# Side-chain changes in a nanobody designed against an EthD domain

The surface covered by this nanobody lies mostly along one loop of its target, an EthD domain-containing protein from Actinomycetota. The loop mixes leucines and prolines with charged residues, and is flanked by the end of a helix and neighbouring strands.

Target sequence: MPKGVMVIQTSPSDPSREDEFNEWYSNTHLPEVCEVPGIVAARRYRVLDDTDPARHSYLAIYELEADDLTATLKELRARTASGQIGLSDTLRLDPPPSIAIYELLE

Starting nanobody (VHH) sequence: QVQLVESGGGLVQAGGSLRLACIASGRTSGIAIYAWFRQAPGKEREFVAAILVVQNIAYYGESVKGRFTISRDNAKNTVYLQMNRLKPEDTAVYFCAADEEGDVYGAARGELDFWGQGTQVTVSS

Computed backbone of the complex, before any changes:
Amino acid sequence: MPKGVMVIQTSPSDPSREDEFNEWYSNTHLPEVCEVPGIVAARRYRVLDDTDPARHSYLAIYELEADDLTATLKELRARTASGQIGLSDTLRLDPPPSIAIYELLE
Amino acid sequence: QVQLVESGGGLVQAGGSLRLACIASGRTSGIAIYAWFRQAPGKEREFVAAILVVQNIAYYGESVKGRFTISRDNAKNTVYLQMNRLKPEDTAVYFCAADEEGDVYGAARGELDFWGQGTQVTVSS
Repeated sequence: MPKGVMVIQTSPSDPSREDEFNEWYSNTHLPEVCEVPGIVAARRYRVLDDTDPARHSYLAIYELEADDLTATLKELRARTASGQIGLSDTLRLDPPPSIAIYELLE
Repeated sequence: QVQLVESGGGLVQAGGSLRLACIASGRTSGIAIYAWFRQAPGKEREFVAAILVVQNIAYYGESVKGRFTISRDNAKNTVYLQMNRLKPEDTAVYFCAADEEGDVYGAARGELDFWGQGTQVTVSS
């Protein structure tokens, strides 16, 4: 079974709402994303050396185990569109979050 | 198939306000996100605002945050952009866009399937 990671970099929409962003992301968003079949675990990280204002402040790494890793993203988007996975206005879209998927090397 | 028609553009003096409307028609029930973009002559298209349909959550570009408000009237299939404290730098053609997938990240980059023809906003000093 293919294994991989989904790497998402995000920032709060406003520095004054950073605590609200982190509370939502960790306690609501992360669990909802991990309910998607094929997303089996997640961890969050804060940028350690924030000397580049273009760099996002936070990183989420989701562990993937699925027969079709790109189908996992499709299901994630569908649940977001339906509202099953909630989003927050504390999420910054300008610049947009980054997303990348990597397959585990054997 | 979805059609989007913008209206409400025009000439306004700096410090003034305008309200743009985008009327959606066709198979609108599948739309997950609406957005506004703008493009000034000789410049790249710029993200202005987006709204998630189901969650009713709004997002804004950094240059308009605090001055512009996106909202939606579900009964009228209409999305609005309220633009306050307008500046000459806001002069552009404003485009409404929509997409059926809930990819807010792609939407902010302008990766949306449906686009209107645009409405001109001119802010004089």

Residues are numbered sequentially along each chain, without an antibody numbering scheme. All structures and outcomes were computed, so each change in binding is a prediction and not a measurement. Each candidate was built on the best design so far, the incumbent, and compared with it.

## 1. I57V

Binder I57, in CDR2, lay against L87, S88 and D89 of the target loop. With valine in its place, the modelled interface deteriorated, and the starting design remained the incumbent. The candidate could not be placed reliably on the target. Valine is one carbon smaller and may have covered the loop less well, but no contacts could confirm this.

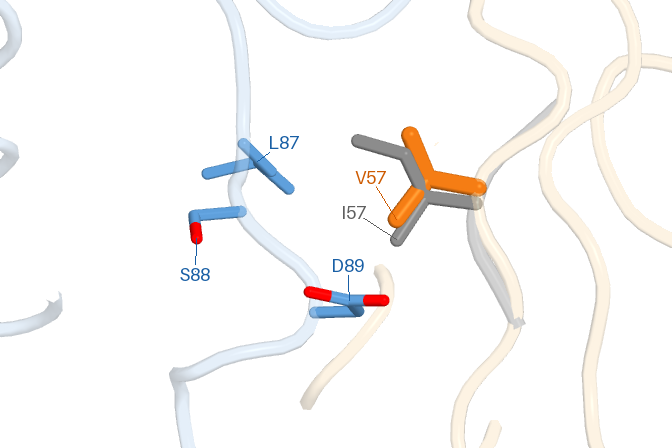
I57V beside target L87, S88 and D89, with the old side chain in gray, the new one in orange and target residues in blue. Throughout, dashed lines are the polar contacts of just the one model drawn; the discussion ignores those that don't recur across predictions.

## 2. Y105R

In CDR3, binder Y105 nestled against target I8, L91 and P97. Substituting arginine made the modelled interface deteriorate sharply, and the change was dropped. No dependable binding geometry emerged. A flexible, charged side chain was probably a poor replacement for an aromatic ring among these nonpolar residues.

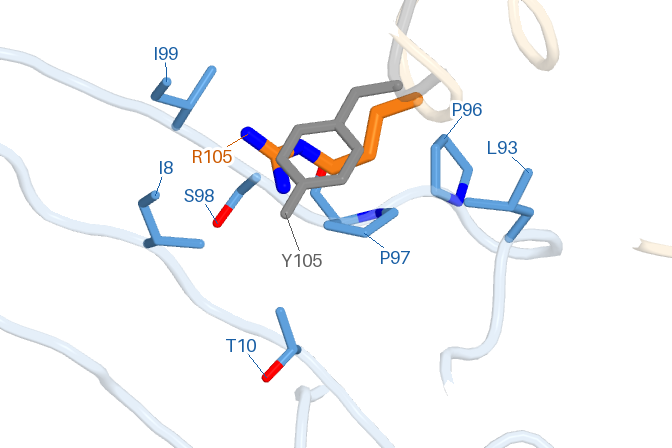
Y105R laid onto the earlier design's pose, near target I8, T10, L93, P96, P97 and I99.

## 3. E101D

Binder E101, in CDR3, formed a salt bridge with R77 on the target helix. The modelled interface improved with aspartate, and this candidate became the incumbent. D101 kept the salt bridge and also rested against R77. Being one methylene shorter, it may have held the same charge in a snugger, less mobile arrangement.

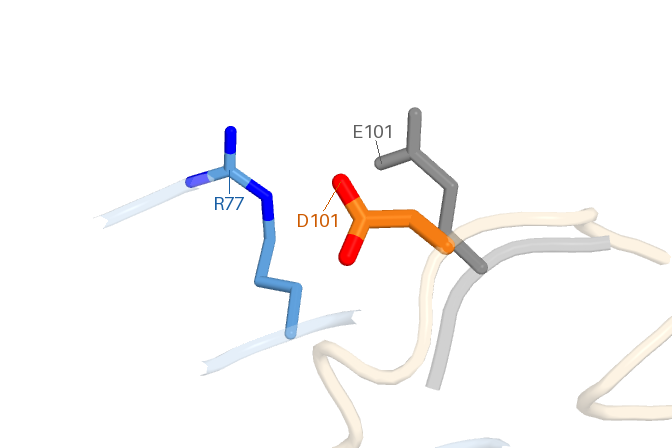
E101D beside target R77.

## 4. R109V

Binder R109, in CDR3, lay along target P96 and hydrogen-bonded to the backbone of P97. Valine caused a large deterioration in the modelled interface and was rejected. The complex could not be predicted with confidence. A short hydrocarbon side chain presumably lacked both arginine's reach and its hydrogen-bond donors.

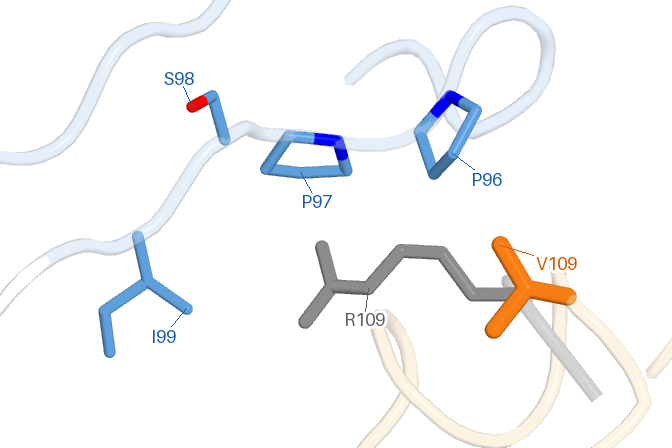
R109V near target P96, P97, S98 and I99.

## 5. I57V

Valine was tried again, now alongside D101, at a position where binder I57 still touched target L87, S88 and D89. The modelled interface deteriorated, so isoleucine stayed. V57 retained only the contact with D89, and binder Q55 lost a hydrogen bond to the backbone of target L87. A looser fit between CDR2 and the loop was a possible cause.

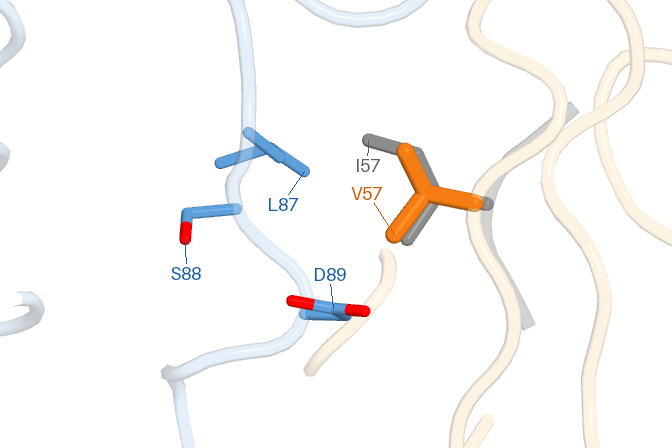
I57V with target L87, S88 and D89.

## 6. G102P

Binder G102, in CDR3, only grazed R77, T80 and A81 of the target helix. On its replacement by proline, the modelled interface deteriorated and the incumbent was kept. P102 settled against target A81, but binder D101 lost its salt bridge to R77, while binder F47 and Q55 parted from target L93 and G83, respectively. Glycine's small size and backbone freedom may have been needed to seat CDR3 beside the helix.

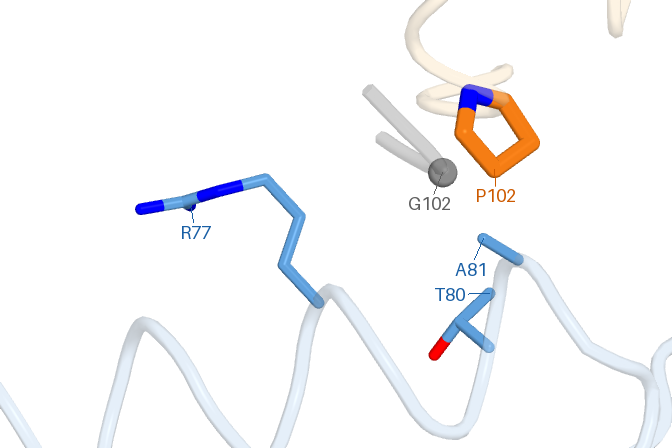
G102P next to target R77, T80 and A81.

## 7. Y59M

In CDR2, binder Y59 hydrogen-bonded to the backbone of target S88 and pressed against S88, L91 and L93. The modelled interface deteriorated greatly with methionine, which was discarded. The binder's placement became uncertain. Although hydrophobic, methionine has neither a flat ring nor a hydroxyl, and either loss could have been responsible.

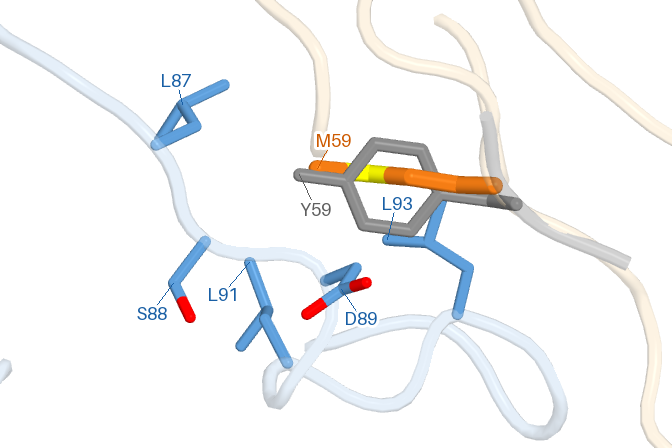
Y59M among target L87, S88, D89, L91 and L93.

## 8. R109L

This candidate put leucine in place of binder R109, which contacted target P96 and hydrogen-bonded to the P97 backbone. A severe deterioration of the modelled interface followed, and arginine was retained. As with valine, no trustworthy complex was obtained. A larger hydrocarbon did not make up the loss, suggesting that arginine's length or polar tip mattered.

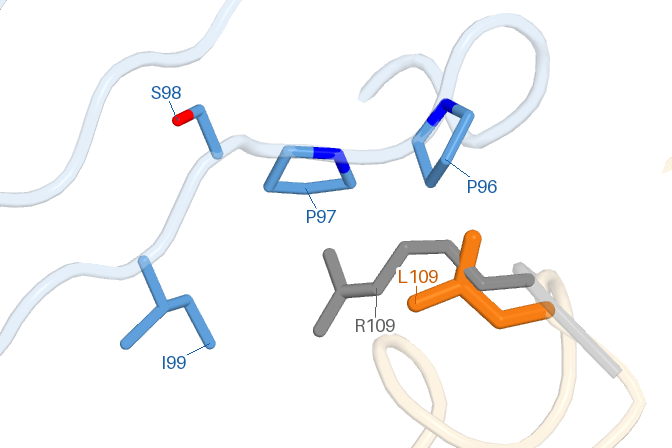
R109L near target P96, P97, S98 and I99.

## 9. E100D

Binder E100, in CDR3, had no persistent contact with the target. Shortening it to aspartate improved the modelled interface, giving an incumbent with both D100 and D101. D100 also stayed clear of the target, but target L93 gained a contact with binder Y105 and lost one with binder F47. The effect was probably indirect, perhaps through the shape of CDR3.

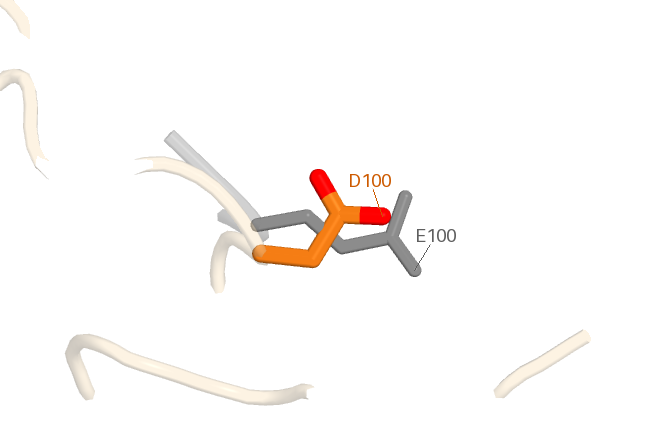
E100D, with no target residue close enough to be drawn.

## 10. L52D

Binder L52, in CDR2, made a hydrophobic contact with target L87. When it became aspartate, the modelled interface deteriorated markedly, and the candidate was set aside. D52 scarcely reached L87. Elsewhere, binder Y59 lost contact with target L91, binder D103 with target R77, and binder Y105 with target L93. A carboxylate is costly to bury against leucine, which may have unsettled the surrounding interface.

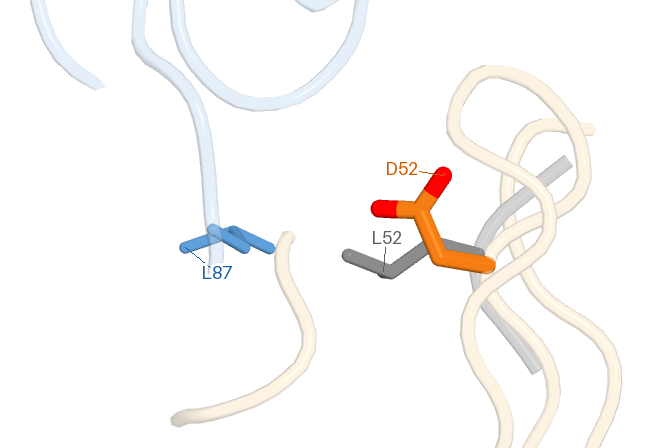
L52D beside target L87.

## 11. D103S

Binder D103, in CDR3, leaned against target R77. With serine there, the modelled interface deteriorated steeply and the incumbent stood. S103 made no lasting target contact, and binder Q55 lost its contact with target G86 and its hydrogen bonds to the I85 and L87 backbones. Binder F47 and A108 gained contacts with target L93 and P96, respectively, but these did not compensate. The negative charge near R77 had probably helped to position the binder.

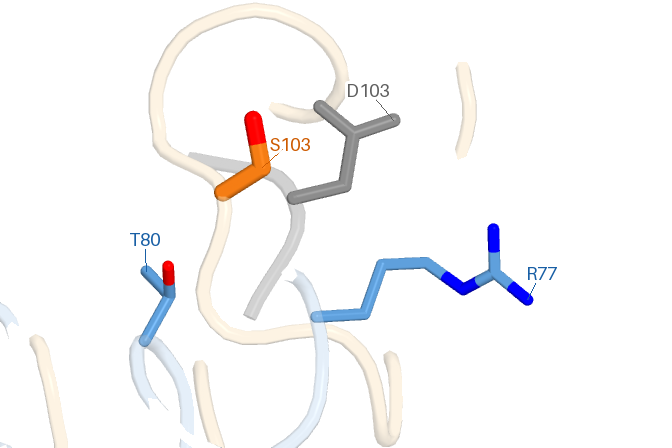
D103S near target R77 and T80.

## 12. I57V

In the incumbent carrying D100 and D101, binder I57 met target L87, S88 and D89, and was again changed to valine. The modelled interface improved, and V57 was carried forward. Valine touched only D89. Framework residue F47 of the binder gained a contact with target D94, while binder Q55 lost its G86 contact and its hydrogen bond to the L87 backbone.

These contacts did not explain the reversal. The only sequence difference from candidate 5 was D100, so the effect of valine may have depended on CDR3, though variability in the predictions could also have contributed.

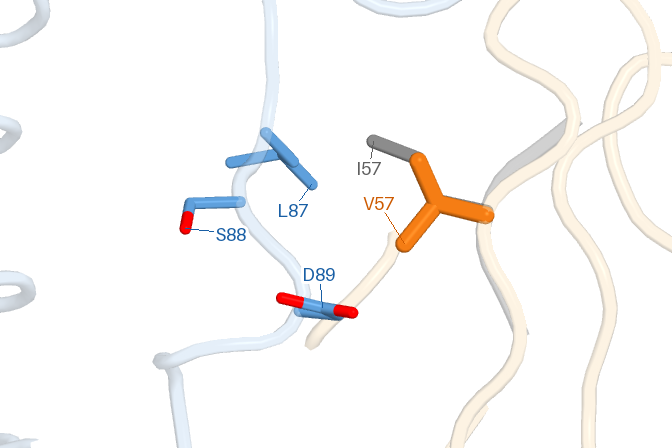
I57V alongside target L87, S88 and D89.

## 13. Y105H

By this stage, binder Y105 touched target I8, L91, L93 and P97. Histidine produced a large deterioration in the modelled interface and was not kept. The prediction gave no reliable arrangement of the two chains. Histidine is aromatic but smaller and more polar, so this result and that for arginine suggested that the patch favored a large, mostly nonpolar ring.

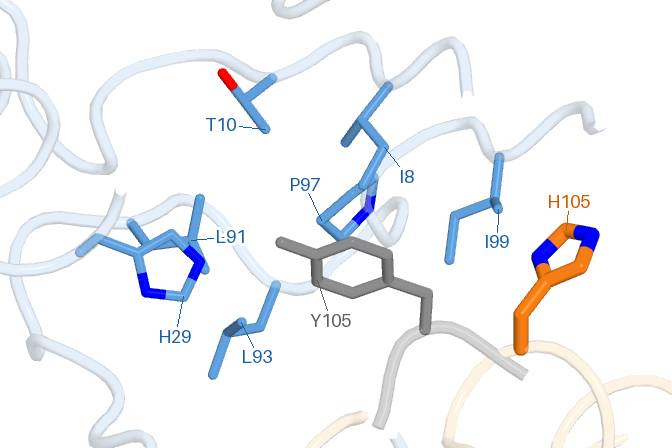
Y105H surrounded by target residues including I8, L91, L93 and P97.

## 14. D101E

Binder D101, which only brushed target R77 in this incumbent, was returned to glutamate. The modelled interface deteriorated strongly, so aspartate remained. The candidate had no well-defined position on the target. The result agreed with candidate 3, and because the charge was unchanged, it pointed to a preference for the shorter side chain.

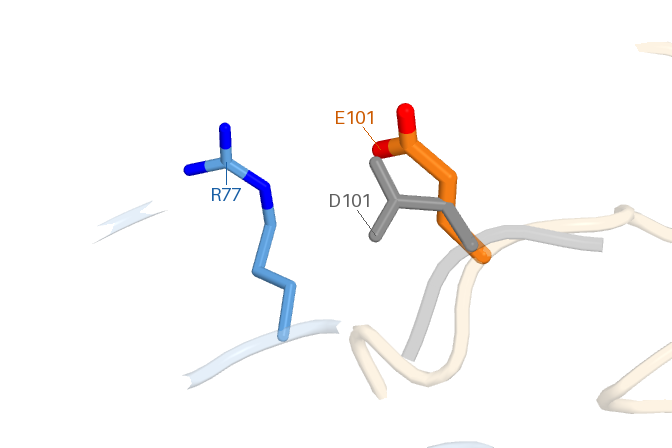
D101E beside target R77.

## 15. G102S

Serine replaced binder G102, which was in marginal contact with target R77, T80 and A81. The deterioration of the modelled interface was large, and glycine was retained. No credible complex was predicted. Taken with proline, this suggested that even a small side chain crowded the helix or restricted a backbone conformation available to glycine.

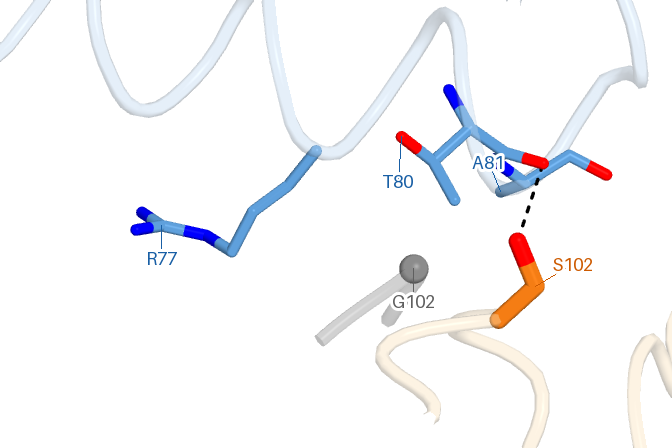
G102S next to target R77, T80 and A81.

## 16. A58K

Binder A58, in CDR2, made only glancing contact with target D89. Lysine improved the modelled interface, and the candidate became the incumbent. K58 itself hardly touched D89. Binder Q55 regained its G86 contact and L87 backbone hydrogen bond, and the salt bridge to target R77 passed from binder D103 to D101. Binder F47 lost its contact with target D94. Longer-range attraction to D89 or a small shift of CDR2 may have helped, but no direct lysine interaction accounted for the gain.

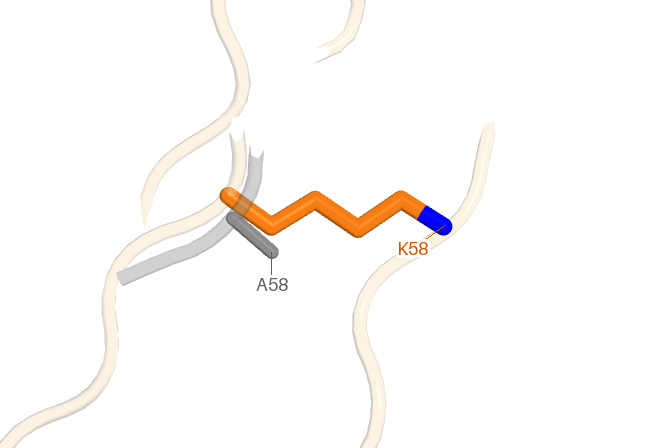
A58K, with no target residue near enough to be shown.

## The resulting design

Candidate 16 was the best overall, carrying I57V, A58K, E100D and E101D. Its modelled interface was greatly improved over the starting design and was predicted with confidence.

Final nanobody sequence: QVQLVESGGGLVQAGGSLRLACIASGRTSGIAIYAWFRQAPGKEREFVAAILVVQNVKYYGESVKGRFTISRDNAKNTVYLQMNRLKPEDTAVYFCAADDDGDVYGAARGELDFWGQGTQVTVSS

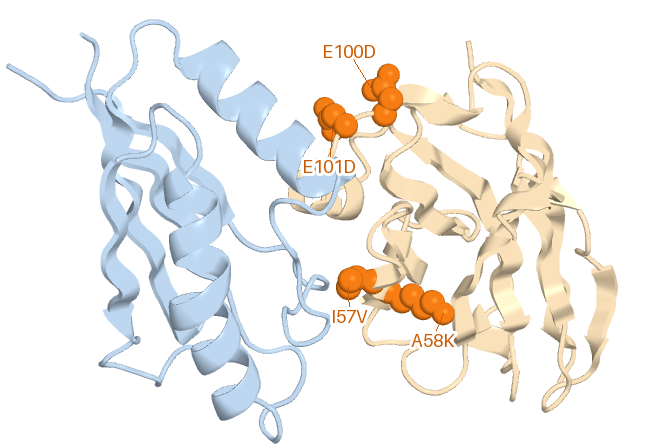
The final complex, with the target in pale blue, the binder in pale orange and side chains that differ from the start as orange spheres.

## What the predictions favored at this site

On the target's nonpolar surface, the predictions favored hydrophobic and aromatic partners: binder L52 against L87, Y59 against L91 and L93, and Y105 against I8, L91, L93 and P97. Exposed target backbone was met by hydrogen-bond donors, with binder Y59 reaching S88 and R109 reaching P97. Binder Q55 bonded to the T80, I85 and L87 backbones, and framework E62 paired with target R92, although neither binder position was varied.

At target R77, the preferred motif was short acidic side chains at binder positions 101 and 103, flanking a glycine whose backbone hydrogen-bonded to that of R77 in the final model. Binder D100 and K58 appeared to help indirectly, and V57 was favored only once D100 was present.

The predictions argued against charge at binder position 52, arginine or histidine at 105, methionine at 59, and aliphatic replacements for R109. Near the target helix, they disfavored lengthening binder D101, neutralizing D103 with serine, or replacing G102 with proline or serine.